Side-chain changes in a minibinder against the glutamate 5-kinase PUA domain

The target is the PUA domain of Mycobacterium tuberculosis glutamate 5-kinase: TGALTLDAGAVRAVVRQRRSLLAAGITAVSGRFCGGDVVELRAPDAAMVARGVVAYDASELATMVGRSTSELPGELRRP

The starting minibinder is: MKIVTVKVEKLAIKDDNGEPDYTVRLAGLELLSKKDRKEARRIFNNFIRSHDGAVGKIFSEKDIKDLAKTFAKNGFKMEVIQ

The predicted pose of the binder on its target:
């Protein structure tokens, strides 16, 4: 149950042009997953536009794409 | 000879040339030894990464065929399920 949010150019490149998904095109990493898992690919408005398989764990991807706004430790989600 | 199973799902979305896109994931790994599961995962992840340093991929039909060849070179016969 994981997802990646992509910038608009990356959505077109990966989904329509079947280019590789590069870390530079990812703006947020959501959920938990391991390399080899299928995750949702989301447009900037959070709408799911495709599914794709990842080669890295969620934590690894988070470090590669910079900081997700969800960088807090794995605490309960309530403020 | 070791068997690795991959589950292939055709996506509703097509690329700009009208060619279909697929998700591909490892399946049936519980049928492999611990060692062989790790090796299959390593081979699969490295296959994705070998495409321009990719962190993820949507597969074409050619990519699926290439993946099967990659597994075969590493001692696995790849079987595809839906």
């Amino acid at each position: 149950t994981g997802a990646l949010t992509l910038d608009a150019g990356a959505v077109r490149a990966v989904v329509r042009q079947r280019r590789s998904l590069l870390a530079a095109g990812i703006t947020a990493v959501s959920g938990r997953f391991c390399g080899g898992d299928v995750v949702e690919l989301r447009a900037p408005d959070a709408a799911m536009v495709a599914r794709g398989v990842v080669a890295y764990d969620a934590s690894e991807l988070a470090t590669m794409v910079g900081r997700s706004t969800s960088e807090l430790p794995g605490e309960l989600r309530r403020p | 000879m070791k068997i690795v199973t991959v589950k292939v799902e055709k996506l509703a979305i097509k690329d700009d040339n009208g060619e279909p896109d697929y998700t591909v994931r490892l399946a049936g790994l519980e049928l492999l030894s611990k060692k062989d599961r790790k090796e299959a995962r390593r081979i699969f992840n490295n296959f994705i990464r070998s495409h321009d340093g990719a962190v993820g991929k949507i597969f074409s039909e050619k990519d699926i065929k290439d993946l099967a060849k990659t597994f075969a070179k590493n001692g696995f016969k790849m079987e595809v399920i839906q």

All structures and binding effects here are computed predictions, not experimental measurements.

The first mutant is N45→F, in the binder's first helix, where the asparagine lies against target G35 and A55 and hydrogen-bonds to the G36 backbone. Versus the starting design, it is predicted to bind better. The ring gives up the hydrogen bond but covers all three residues, and its longer reach probably suits a surface left open by glycines. This becomes the working design.

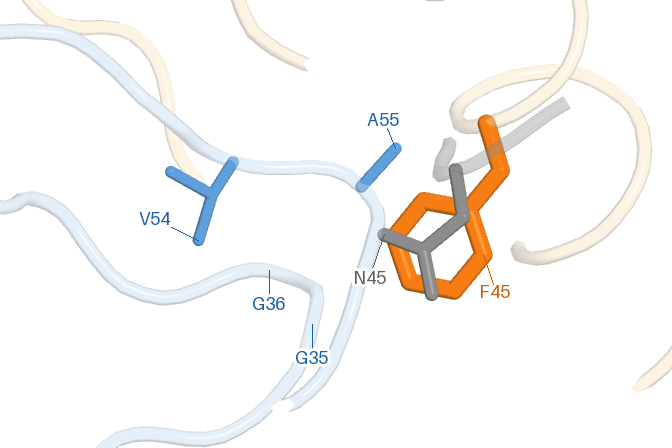
N45→F beside target G35, G36, V54 and A55, with the old side chain gray, the new one orange and target residues blue. Each close-up shows one of several predicted models, with close polar atoms joined by dashes; some don't hold up in repeat predictions, and the text doesn't count them.

V55→W changes a binder loop residue that makes backbone hydrogen bonds with target L21 and A55 and nestles among L21, A23, Y56, L61 and M64. Relative to the working design, it is predicted to be severely detrimental to binding. The indole reaches further, to target L4, I26 and L41, but binder I48 and F59 lose target V53. The bulk apparently unseats its neighbours, so valine stays.

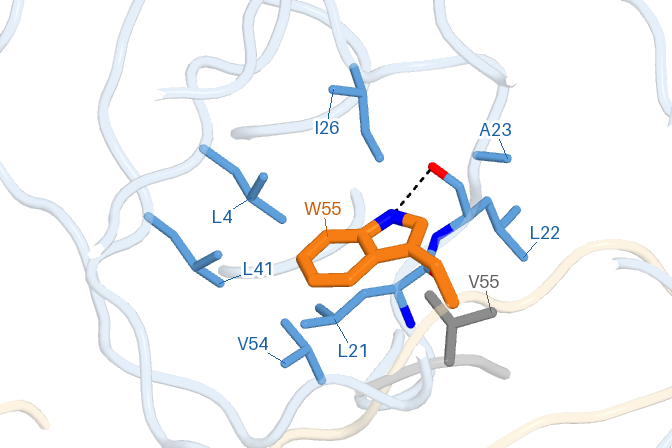
V55→W among target L4, L21, L22, A23, I26, L41 and V54.

The next mutant pairs V24→I, at a second-strand position grazing target V53, with F45→Q, replacing the ring over target G35, G36 and A55. As long as both are included, the binder is expected to fall far short of the working design. No reliable pose emerges, so contacts cannot tell us which change is responsible. Neither is kept.

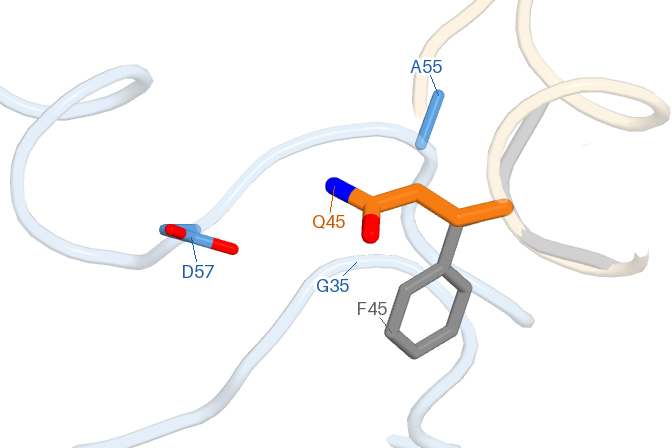
F45→Q near target G35, A55 and D57, with the old binder laid onto the new pose.

R49→K replaces a first-helix arginine resting on target A55 and Y56. It seems to leave predicted affinity intact. Lysine keeps both contacts, despite approaching the like charge of target R78, so one long, flexible, basic side chain can apparently stand in for another. The working design keeps arginine.

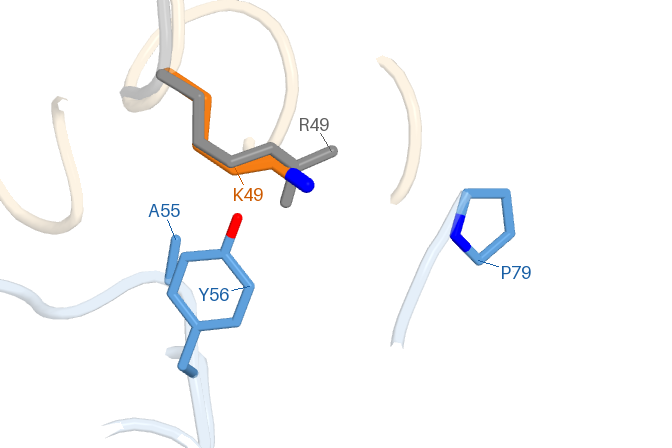
R49→K near target A55, Y56 and P79.

R49→I puts a branched hydrocarbon in place of that same arginine on target A55 and Y56. According to the structural model, it sharply decreases binding, and it is dropped. The binder can no longer be placed reliably. Given the lysine result, I suspect the position needs length, flexibility or positive charge.

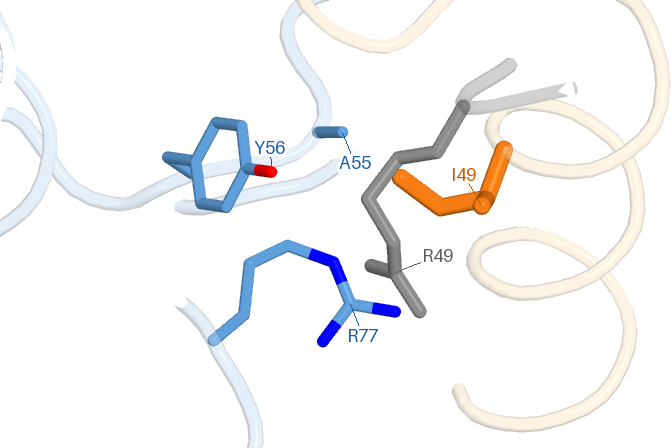
R49→I near target A55, Y56 and R77.

R25→K shortens a second-strand residue that leans on target V38. Versus the working design, it is predicted to bind about equally well. Lysine only skims target G36, D37 and V38, suggesting that close packing at this spot matters little. The change is not carried forward.

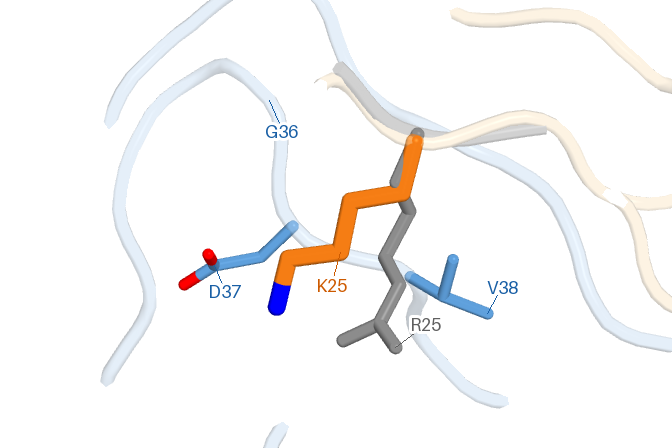
R25→K beside target G36, D37 and V38.

D15→S and R49→Y come together. The loop aspartate hydrogen-bonds to target Q17 and forms a salt bridge with R19, while the arginine lies on target A55 and Y56. The pair is predicted to be highly detrimental relative to the working design, and is set aside. There is no dependable pose. Losing the flexible, basic residue at 49 would fit the isoleucine result, but the serine may contribute too.

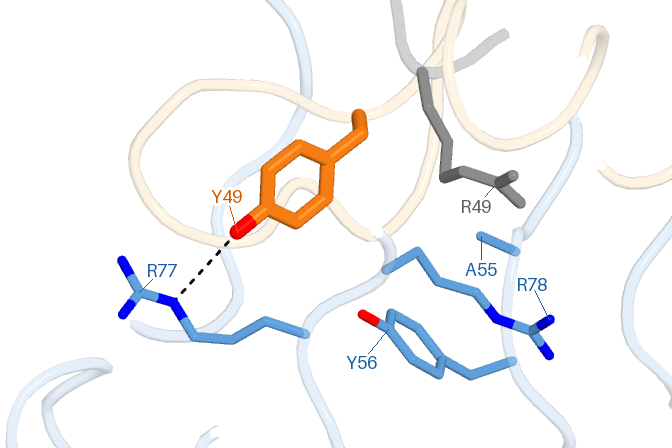
R49→Y near target A55, Y56, R77 and R78.

F45→V shrinks the side chain covering target G35, G36 and A55. With it included, the binder is expected to underperform the working design. Valine holds target G35 and A55 but misses G36, perhaps because it is too short to span the patch. Phenylalanine stays.

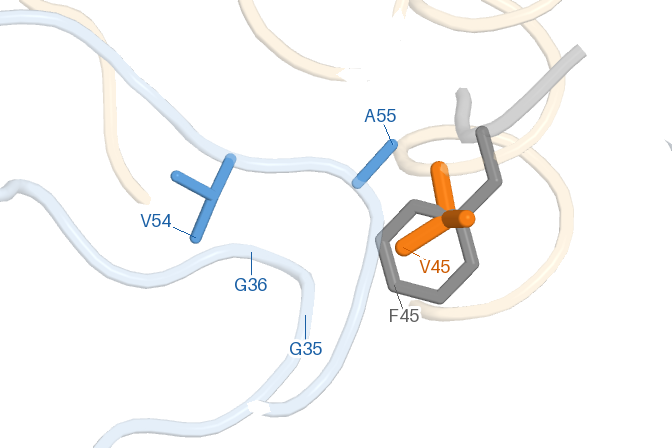
F45→V beside target G35, G36, V54 and A55.

S60→W enlarges a loop residue lying against target R19. Modelled affinity seems essentially unchanged. The tryptophan rests on target R18 instead, and binder D15 likewise moves its salt bridge from target R19 to R18. This looks like an even exchange, and it is not adopted.

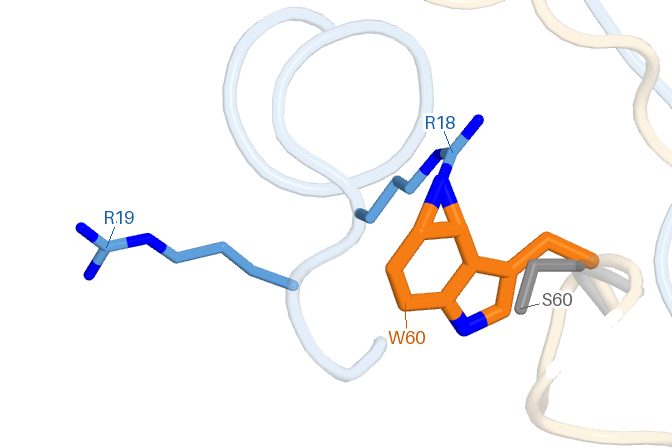
S60→W beside target R18 and R19.

F59→K replaces a third-strand ring that sits on target V53. According to the model, it greatly decreases binding, and it is discarded. No trustworthy pose remains, but a likely cause is the cost of putting a charge where an aromatic ring met a hydrophobic surface.

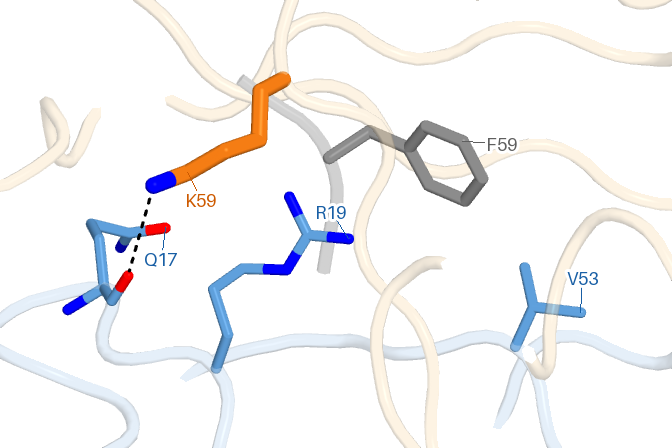
F59→K near target Q17, R19 and V53.

D16→Y alters a loop position that only brushes target V15 and R16. Versus the working design, it is computed to bind about as well. Tyrosine settles against target V15, while binder D15 loses its salt bridge to target R19. These effects may cancel, or both may be minor. Aspartate is retained.

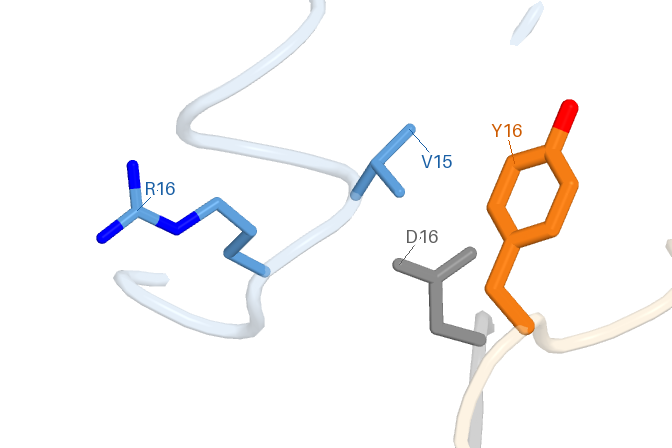
D16→Y beside target V15 and R16.

A54→L enlarges a loop residue in light contact with target S20, L21, L22 and Y56. It is predicted to be strongly detrimental relative to the working design. Leucine does pack against target S20 and L22, but binder I48 loses target V53, and the salt bridges to target R19 go. There is probably too little room for it without shifting the binder, so alanine stays.

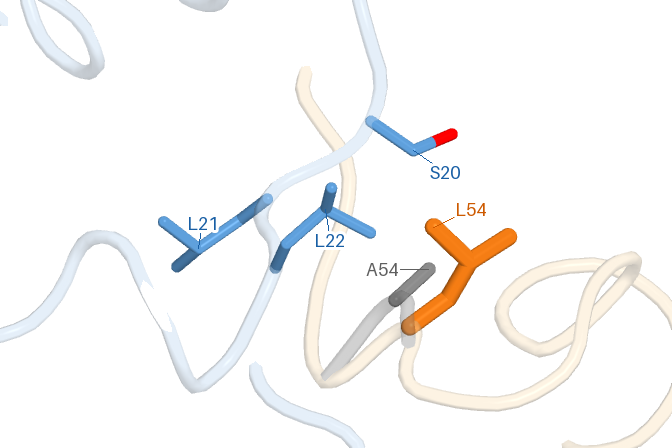
A54→L beside target S20, L21 and L22.

F45→Q now appears alone, again replacing the ring on target G35, G36 and A55. With it, the binder is expected to track the working design closely. Glutamine touches target G35 and A55 and hydrogen-bonds to the G35 backbone, so reach may matter more here than aromaticity. It is not kept, but it implicates V24→I, alone or in combination, in the earlier pair's large loss.

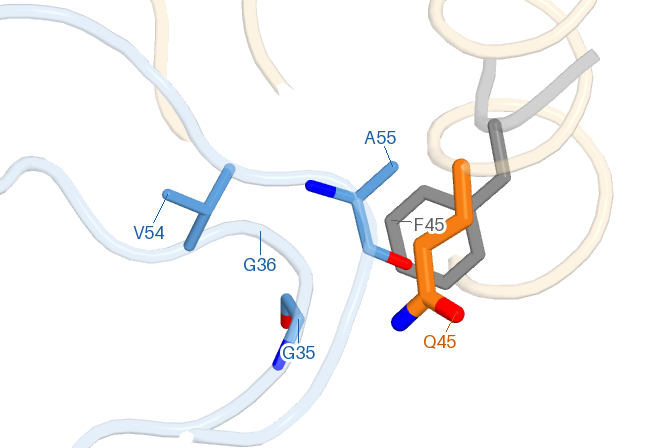
F45→Q beside target G35, G36, V54 and A55.

The next mutant combines F45→N, restoring asparagine over target G35, G36 and A55, with G56→A in the third strand, where glycine offers only a backbone hydrogen bond to target L21. The pair seems to enhance predicted affinity and becomes the working design. Asparagine regains its bond to target G36, while alanine keeps the backbone bond and sets its methyl against target L21 and V54. This mutant differs from the start only at 56, yet outranks the phenylalanine version, so the credit goes to alanine, which probably fills a small hydrophobic gap.

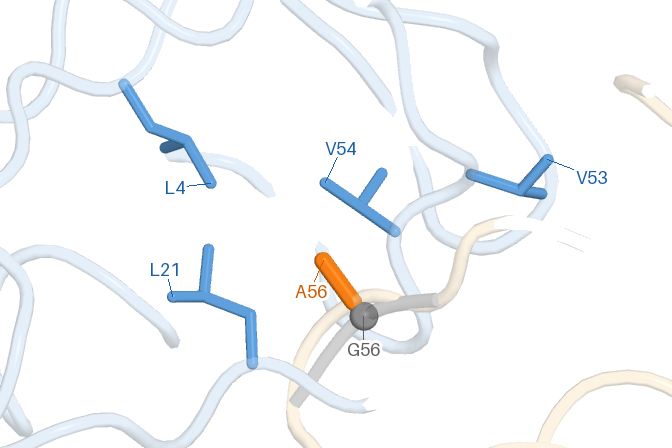
G56→A among target L4, L21, V53 and V54.

F44→H and N45→V change neighbours in the first helix. The phenylalanine touches target G36 and V53, and the asparagine engages target G35, G36 and A55. According to the structural model, the pair leaves binding about where it was. Histidine keeps only target G36, and valine keeps G35 and A55 without the hydrogen bond. The lost contacts look dispensable, unless the changes offset each other. Neither is carried forward.

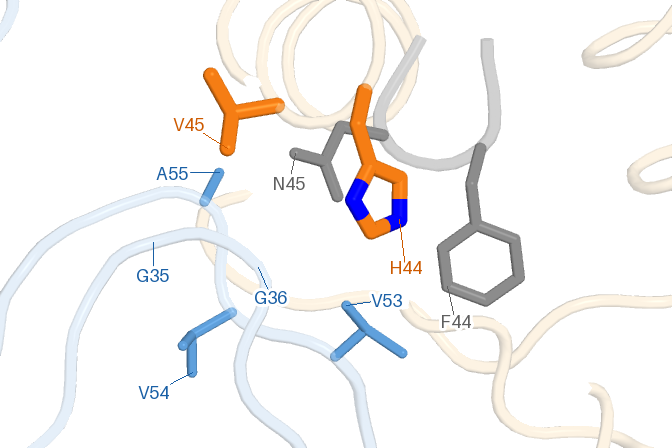
N45→V and F44→H near target G35, G36, V53, V54 and A55.

E9→F replaces a first-strand glutamate salt-bridged to target R51, and comes with K14→S, at a loop position with no lasting target contact. Versus the working design, this mutant is predicted to bind worse and is dropped. The phenylalanine finds no stable partner, and the serine just grazes target V15. The broken salt bridge is the plausible cause, though neither change is tested alone.

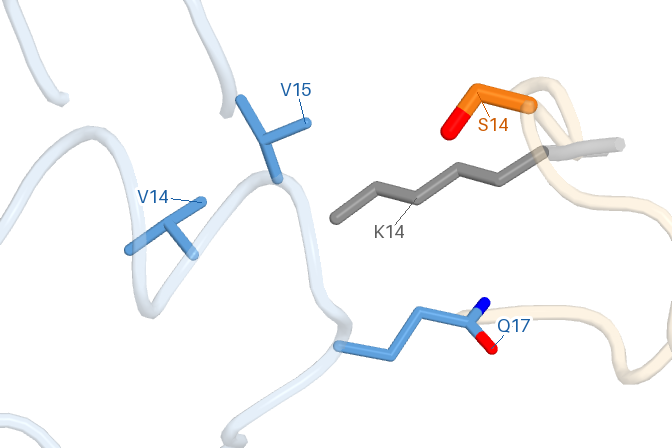
K14→S near target V14, V15 and Q17.

N45→I removes the amide that bonds to the target G36 backbone and lies on G35 and A55. Relative to the working design, it is predicted to be neutral. Isoleucine still contacts target G35 and A55, and its nonpolar surface may make up for the missing bond. Asparagine stays.

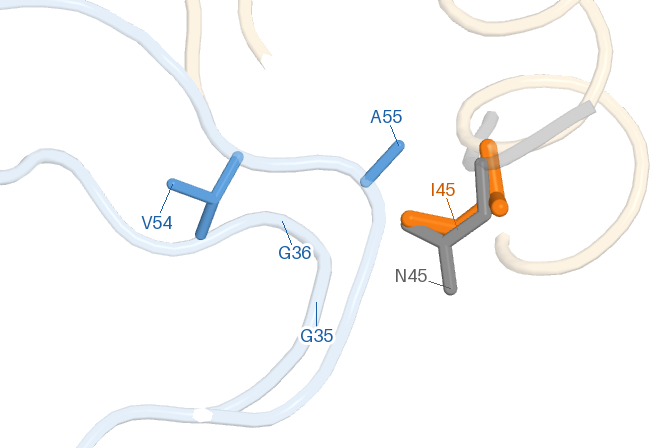
N45→I beside target G35, G36, V54 and A55.

F44→L trims the helix residue resting on target G36 and V53. As long as it is included, the binder is expected to outbind the working design, so it is adopted. Leucine makes only glancing contact with those residues, and binder D21 gains a hydrogen bond to target Q17. The contacts do not clearly explain the gain; leucine may simply let the helix sit more comfortably.

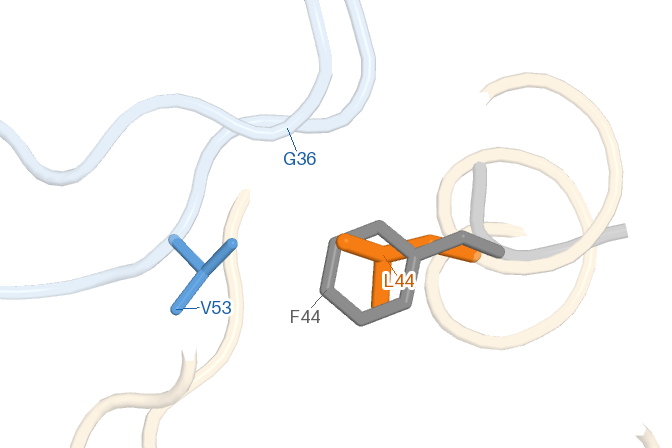
F44→L beside target G36 and V53.

R41→S shortens a first-helix arginine that scarcely reaches target G35. It seems to leave computed affinity intact. Serine makes no persistent target contact, consistent with a position at the margin of the interface. The change is not kept.

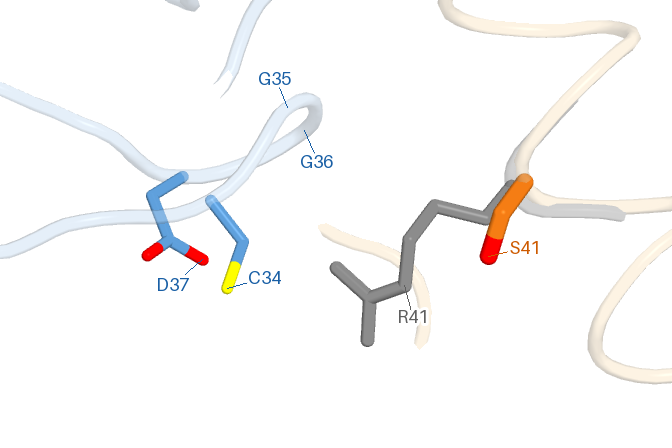
R41→S near target C34, G35, G36 and D37.

The best design overall carries F44→L and G56→A, and is predicted to bind far better than the start: MKIVTVKVEKLAIKDDNGEPDYTVRLAGLELLSKKDRKEARRILNNFIRSHDGAVAKIFSEKDIKDLAKTFAKNGFKMEVIQ

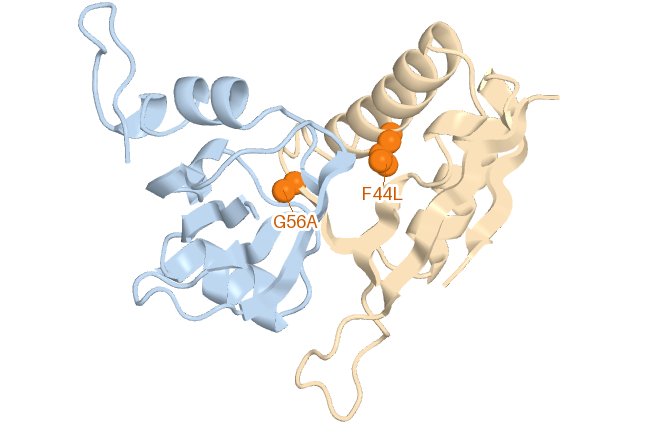
The final complex, with the target pale blue, the binder pale orange and the changed side chains, L44 and A56, as orange spheres.

The predictions favor a binder whose residues 55 to 58 make backbone hydrogen bonds with target R19, L21, V53 and A55, with closely sized side chains along the way. That means alanine at binder 54, valine at 55 in the hydrophobic pocket, and alanine rather than glycine at 56. Binder I48 and F59 supply nonpolar cover for target V53.

On the binder's helix, they favor leucine over phenylalanine at 44, and arginine or lysine at 49 across target A55 and Y56. Position 45 accepts polar and nonpolar residues, with the longer phenylalanine and glutamine doing best alongside G56, though neither is tested with A56. Binder V24 is probably worth keeping, as is E9 opposite target R51, while binder positions 16, 25, 41 and 60 tolerate the changes tried. The things to avoid are extra bulk at 54 or 55, even when it adds contacts, a short branched residue at 49, and a charge in place of the ring at 59.